Q: The target is a bacterial DUF86 domain-containing protein: MNKALRVPDYLGHILAAIERIERHTAGVDELGFLSSELIQDAVIRNIEVIGEAANNIQRADAAFAAANDEIPWQVMYAMRNRLSHGYDKVDFEMVWKTICNDLPDLYKLVKAVSG

The starting design is a 77-residue minibinder: SLNAKERRAKKYRLEKLIIALLFELFPLFIAKRRAIHQGLPKSVPAAHQRMIEATEEKIRIAKERVRELEAAEAAAQ

Predicted starting complex, target first:
């Protein structure tokens, strides 16, 4: 059976991307993150996955996105668009704070509407 | 009037600012939701909402300035 991607699939992409970021940064402190281009690249790629999925949700079901506007769908997509042009303008201290302070809460929000 | 080098430098700084503002904007949504979930006084999520709007306006202005610099560069070509 061939199933087109829908909102639940895209929500899953967001959850999986956050989980990958967590795995890529497991046991890593801020100094380790700031000094590792490999980890930085992996994290940025997954933030882009999150933003692409957010855009796909908005396009697939605008009413669902509007009903769950505590999740910043458009901001996540805007971040993806800026990051796709390269990382030379990115402040990785801010990325680290986002990983540590904000992604766990985003995960809980997305999980709550997934189900 | 800015020359080509000055336009490029200003565009670079504005693009960095837009990215920084997006990373500031993201946690404001999270903080607003947390305040509502925790049942804090309504003035708390309202303050977060005002900060969201102010940050969105800064992004809009910065993006408009980038477009102006891009138009000036195209006209100089």
């Amino acid at each position: 059976m061939n199933k087109a991607l829908r909102v639940p699939d895209y929500l899953g992409h967001i959850l999986a991307a956050i989980e990958r970021i967590e795995r890529h940064t497991a046991g890593v402190d801020e100094l380790g993150f700031l000094s590792s281009e490999l980890i930085q690249d992996a994290v940025i790629r997954n933030i882009e996955v999150i933003g692409e999925a957010a855009n796909n949700i908005q396009r697939a079901d605008a009413a669902f996105a509007a009903a769950n506007d505590e999740i910043p769908w458009q901001v996540m997509y805007a971040m993806r668009n800026r990051l796709s042009h390269g990382y030379d303008k990115v402040d990785f201290e801010m990325v680290w704070k986002t990983i540590c302070n904000d992604l766990p809460d985003l995960y809980k929000l997305v999980k709550a509407v997934s189900g | 009037s800015l020359n080509a080098k000055e336009r490029r430098a200003k565009k670079y700084r504005l693009e960095k600012l837009i990215i920084a503002l997006l990373f500031e904007l993201f946690p404001l949504f999270i903080a607003k939701r947390r305040a509502i979930h925790q049942g804090l006084p309504k003035s708390v999520p309202a303050a977060h909402q005002r900060m969201i709007e102010a940050t969105e306006e800064k992004i809009r202005i910065a993006k408009e300035r980038v477009r102006e610099l891009e138009a000036a560069e195209a006209a100089a070509q």

Where do they meet?

A: The binder's first helix lies along a mostly helical site. Its L22, F23 and F26 cover a largely nonpolar patch around target M79. At one end, binder E15 pairs with K89 in a target loop, and at the other, binder R34 pairs with target D105. All structures and binding changes here are computed predictions, not laboratory measurements.

Q: Each step makes replacements in the baseline, the best binder so far. What does L22I/I30S do?

A: It is predicted to be harmful. I22 keeps leucine's contacts with target A78 and M79 and adds R82, while S30 trades packing against target D105 for a hydrogen bond to D102. Binder F26 and P27 lose touch with target L106 and D102, respectively. Looser packing may be the cost, though neither replacement is isolated.

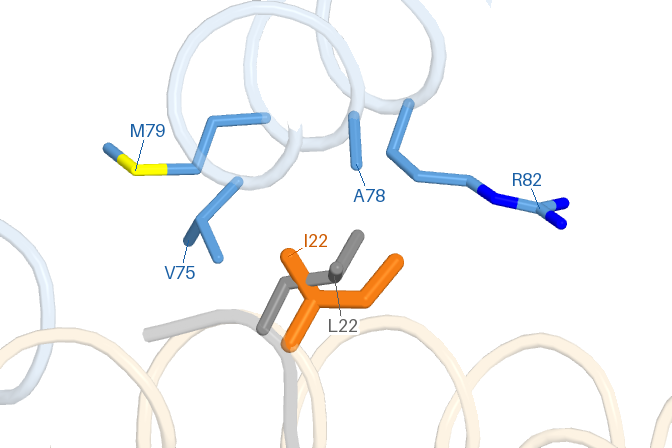
L22I near target V75, A78, M79 and R82, with the old side chain gray, the new one orange and target residues blue. Here and below, any dashes link polar atoms that lie close in one sampled model; the description keeps to bonds found in a majority of the models.

Q: What about I19G/F26M?

A: The modelled interaction gets much weaker. I19 rests against target R82 and K89, whereas glycine, with no side chain, only grazes R82. M26 keeps target M79, D102 and L106 but gives up the ring's contacts with P72, M76, T98 and L103. Both losses plausibly matter.

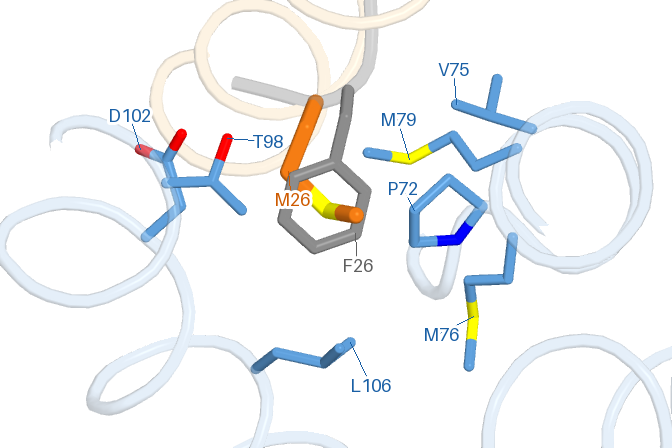
F26M beside target P72, M76, M79, T98, D102 and L106.

Q: And I19Y alone?

A: It comes out far behind in the prediction. The binder has no reliable placement, so new contacts cannot be read. Tyrosine may be too bulky for isoleucine's space by target R82 and K89.

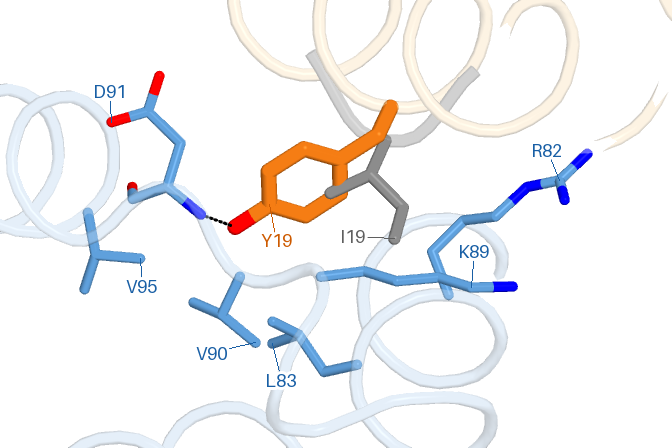
I19Y among target R82, L83, K89 and V90.

Q: How does E15R fare?

A: It is predicted to be very harmful, and the bound arrangement becomes uncertain. Glutamate's salt bridge to target K89 is impossible for arginine, whose positive charge probably repels both K89 and nearby R82.

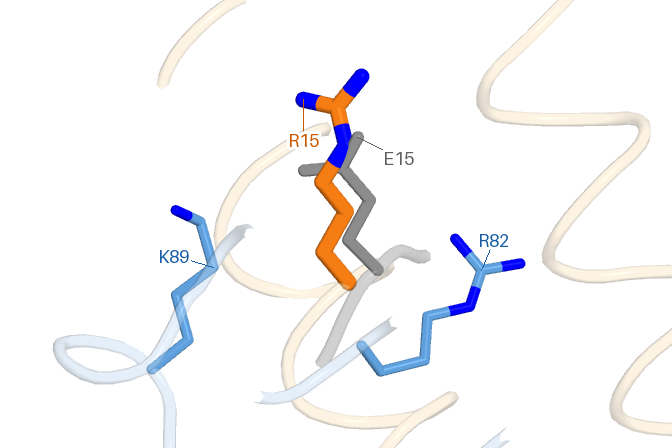
E15R with target R82 and K89.

Q: What if the step is E15R/E24D?

A: Again the modelled interaction is much weaker, with no trustworthy pose. Binder E24 only brushes target M94, and shortening it evidently does not offset the charge reversal.

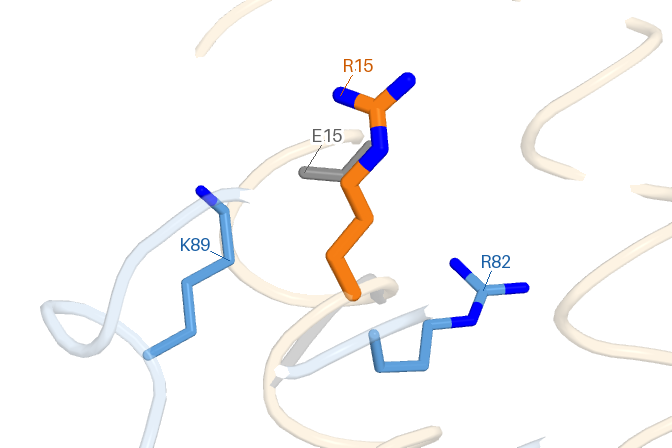
E15R near target R82 and K89, with the variant laid onto the baseline's pose.

Q: What happens with F23S/F29I?

A: The pair falls far behind in the prediction and finds no dependable position. F23 sits against target M79, M94, V95 and T98, and F29 against P72 and V75. A small polar serine likely leaves the first patch uncovered, but its share of the damage is unknown.

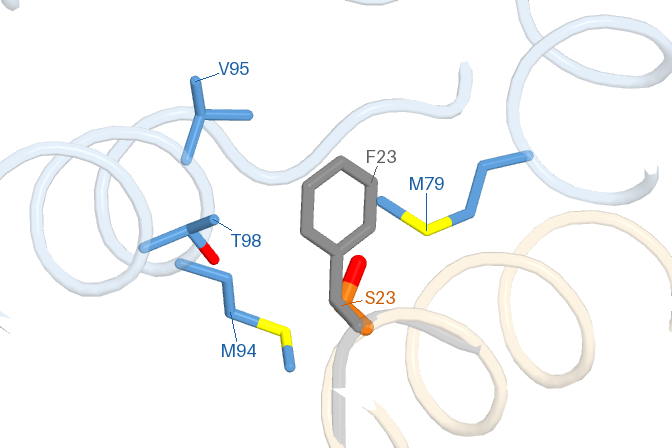
F23S overlaid on the baseline's pose, with target M79, M94, V95 and T98.

Q: And I19W/I30M?

A: That is predicted to be strongly harmful, leaving the geometry too uncertain to describe. The isoleucines touch target R82 and K89 from position 19 and D105 from position 30. Given the tyrosine result, crowding by tryptophan is the likelier cause.

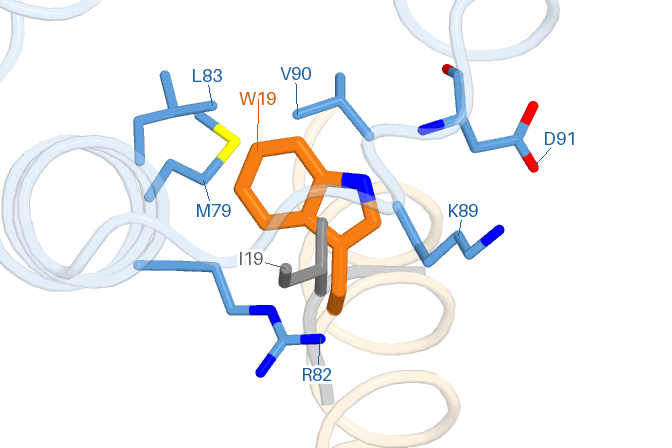
I19W amid target M79, R82, L83 and K89.

Q: How about I18N/F26S?

A: The modelled interaction weakens greatly, and no clear pose emerges. I18 leans on target R82, while F26 spans a broad surface including target M76, M79 and L103. Polar substitutes presumably sacrifice much of that packing.

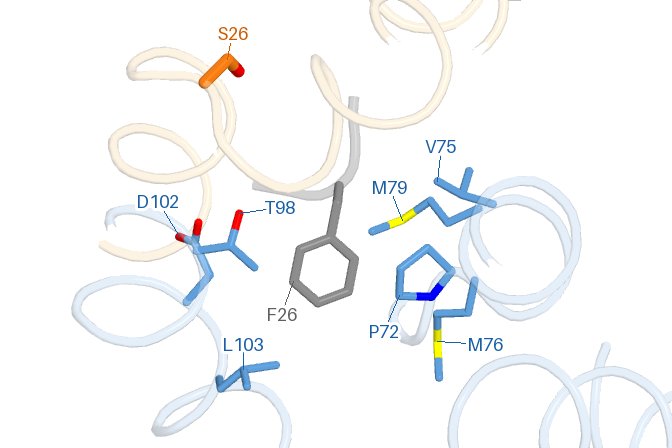
F26S placed on the baseline's pose, near target P72, M76, M79 and L103.

Q: What does I19L/A20S give?

A: It is predicted to be harmless but no gain, so the starting design remains the baseline. L19 keeps target R82 and K89 and also reaches L83 and V90, and S20 touches target M94 as alanine does. Position 19 seems to suit a medium aliphatic side chain, with glycine too small and aromatic rings too large.

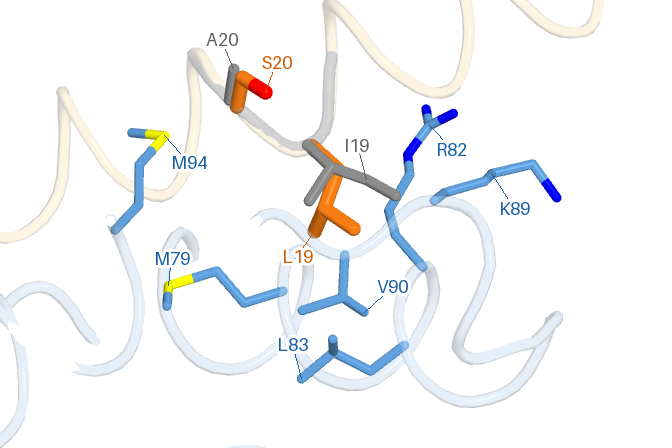
I19L/A20S with target R82, L83, K89, V90 and M94.

Q: And K16E?

A: It comes out behind in the prediction. Either side chain lies against target K89, but glutamate forms no salt bridge with it, and binder Y12 loses its hydrogen bond to the backbone of target D88. That loss may contribute. An opposite charge nearby does not guarantee a useful pair.

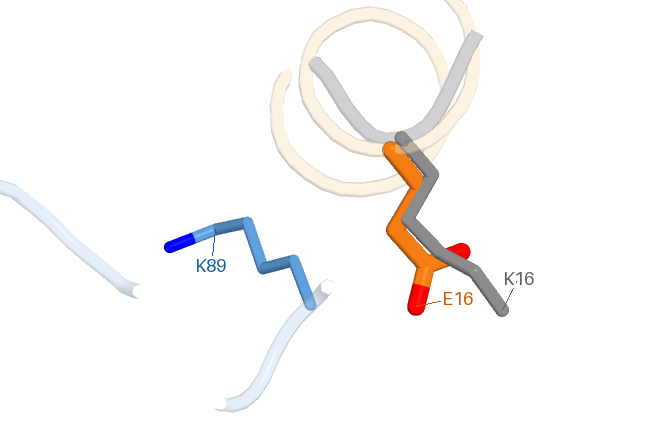
K16E next to target K89.

Q: What comes of F29H/R33K?

A: The modelled interaction gets stronger, and this becomes the baseline. H29 keeps target P72 but lets go of V75. Where R33 touches target E70 and L109, K33 touches E70 and D69, forming a salt bridge with D69. Lysine may suit this acidic edge, or the smaller, more polar histidine may help; the step cannot separate them.

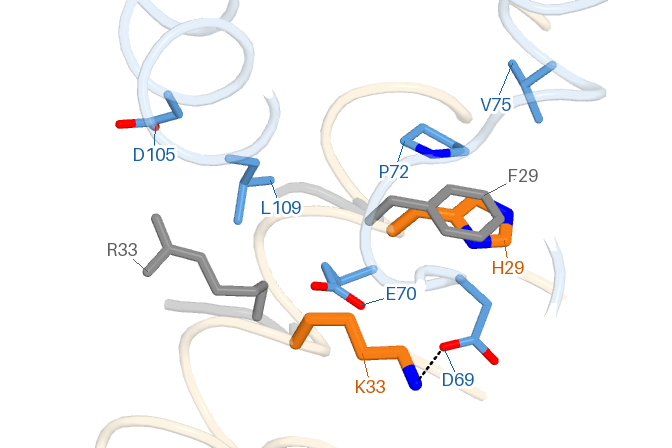
F29H/R33K with target D69, E70, P72, V75 and L109.

Q: From there, what does Y12N/E15V do?

A: It is predicted to be very harmful. Both new residues still touch target K89, but the hydrogen bond to the D88 backbone and the salt bridge to K89 disappear, and binder I19 slips off K89. As with E15R, losing the acid probably loosens the hold on this loop.

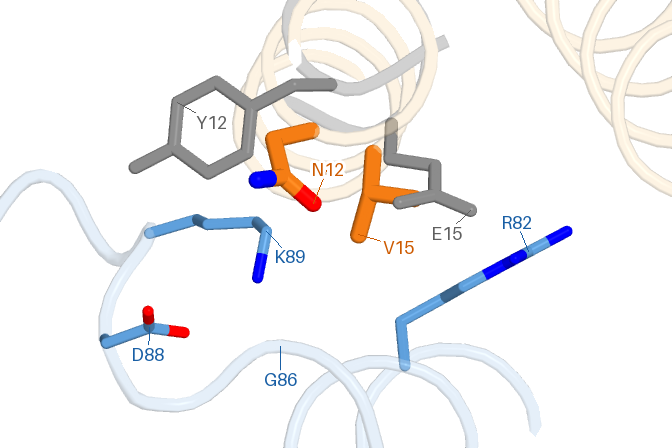
Y12N/E15V near target R82, G86, D88 and K89.

Q: And P27S?

A: This one is predicted to be helpful and joins the baseline. Proline merely rests against target D102, whereas serine donates a hydrogen bond to it. Removing a mid-helix proline may also let the helix settle better. Binder I19, L22 and F23 gain contacts with target G86, R82 and L83, respectively. Meanwhile binder I30 loses target L109 and binder K33 loses target D69, so that salt bridge looks dispensable.

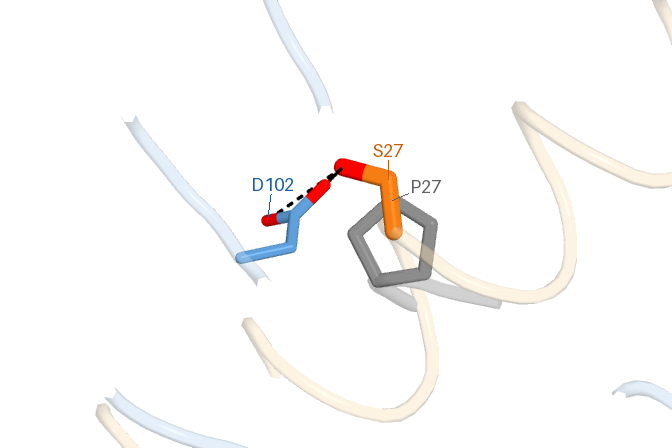
P27S beside target D102.

Q: What about Y12S?

A: The prediction is about level, and the baseline stays. Tyrosine lies against target K89, which serine hardly reaches, and binder I19 exchanges target G86 for V90. The ring at position 12 appears to contribute little.

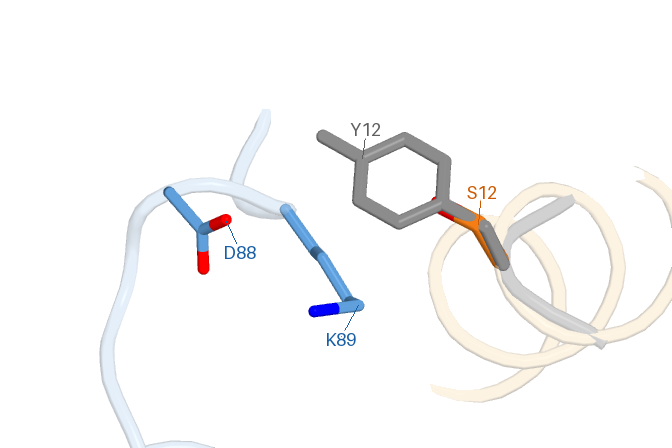
Y12S with target D88 and K89.

Q: How does F26M/R34N do?

A: The modelled interaction gets weaker. Of the ring's broad target patch, M26 retains only M79. N34 hydrogen-bonds to target D105 but lacks arginine's salt bridges to D102 and D105 and its hydrogen bond to the N101 backbone. Lost packing, lost charge pairing or both could be responsible.

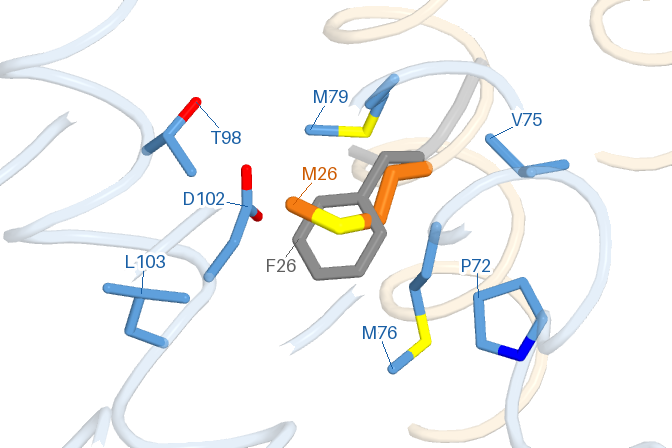
F26M among target P72, M76, M79, T98, D102 and L103.

Q: And Y12H/E24D?

A: It is predicted to be harmless, though it is not carried forward. Histidine takes over tyrosine's contact with target K89. E24 has no lasting partner on the target and D24 only skims M94, which suggests that both positions are peripheral.

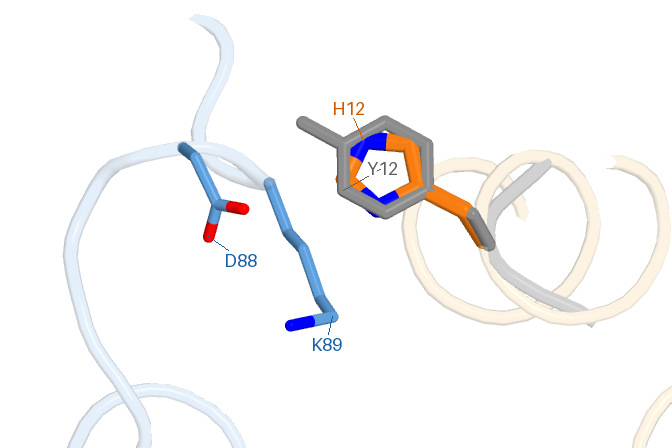
Y12H near target D88 and K89.

Q: What does I30M do by itself?

A: It ties with the baseline in the prediction and is not kept. Methionine preserves isoleucine's contacts with target D102, D105 and L106 and adds P72 and L109, so more contact need not mean a gain. This also points toward tryptophan as the problem in I19W/I30M, although the baseline differs.

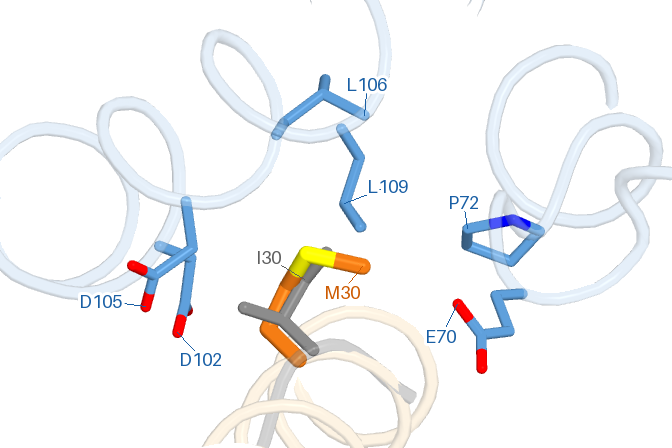
I30M with target P72, D102, D105, L106 and L109.

Q: What about E15D/F23S?

A: It comes out far behind in the prediction. D15 still pairs with target K89 and adds a salt bridge to R82. S23, however, keeps only target M94, abandoning I47, M79, L83, V95 and T98, and binder R34 loses its bridge to target D102. The emptied hydrophobic patch is the likeliest explanation, though F23S is not tested alone.

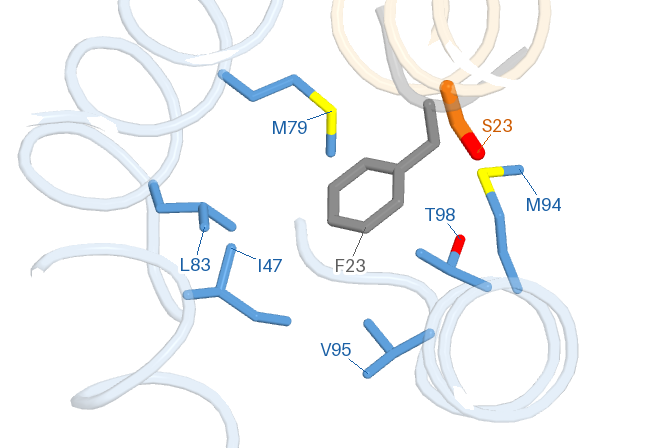
F23S amid target I47, M79, L83, M94, V95 and T98.

Q: And Y12D?

A: The modelled interaction is essentially unchanged, so the baseline holds. D12 replaces tyrosine's packing with a salt bridge to target K89, while binder E15 switches its bridge from K89 to target R82. The charges seem to rearrange without net benefit.

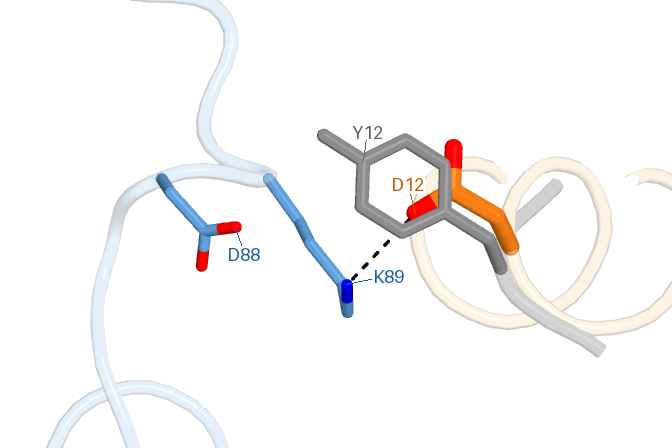
Y12D beside target D88 and K89.

Q: Which design ranks highest overall?

A: The one carrying F29H/R33K and P27S, which comes out far ahead of the start in the prediction and has a confidently modelled interface: SLNAKERRAKKYRLEKLIIALLFELFSLHIAKKRAIHQGLPKSVPAAHQRMIEATEEKIRIAKERVRELEAAEAAAQ

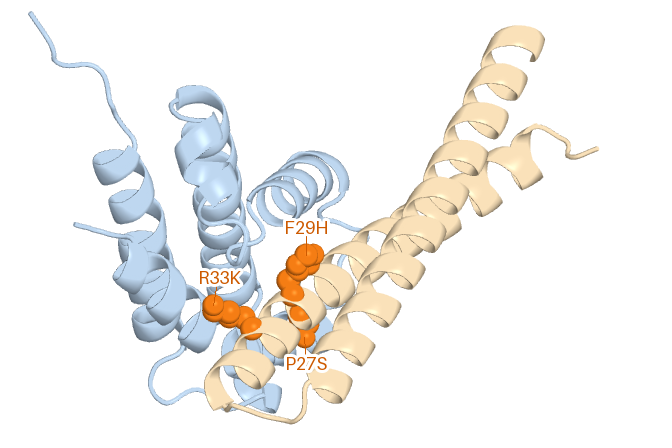
The whole final complex, with the target pale blue, the binder pale orange and the side chains from P27S/F29H/R33K as orange spheres.

Q: So what does this target want from a binder?

A: The predictions favor a helix with a hydrophobic center and complementary charges at either end. Binder F23 and F26 appear to carry the center, their rings covering the surface around target M79, with L22 alongside. Position 19 does best with a medium aliphatic residue, isoleucine or leucine.

Toward target R82 and K89, the predictions favor an acid at binder position 15. Toward target D102 and D105, they favor serine over proline at 27, and R34 supplies the matching positive charge. Binder H29 and K33 are favored as a pair. Position 12 accepts varied side chains, and position 30 takes isoleucine or methionine.

The predictions argue against an aromatic ring at 19, a positive charge at 15 and glutamate at 16. On the evidence of paired replacements, they also disfavor glycine at 19, valine at 15, L22I/I30S and giving up either central phenylalanine.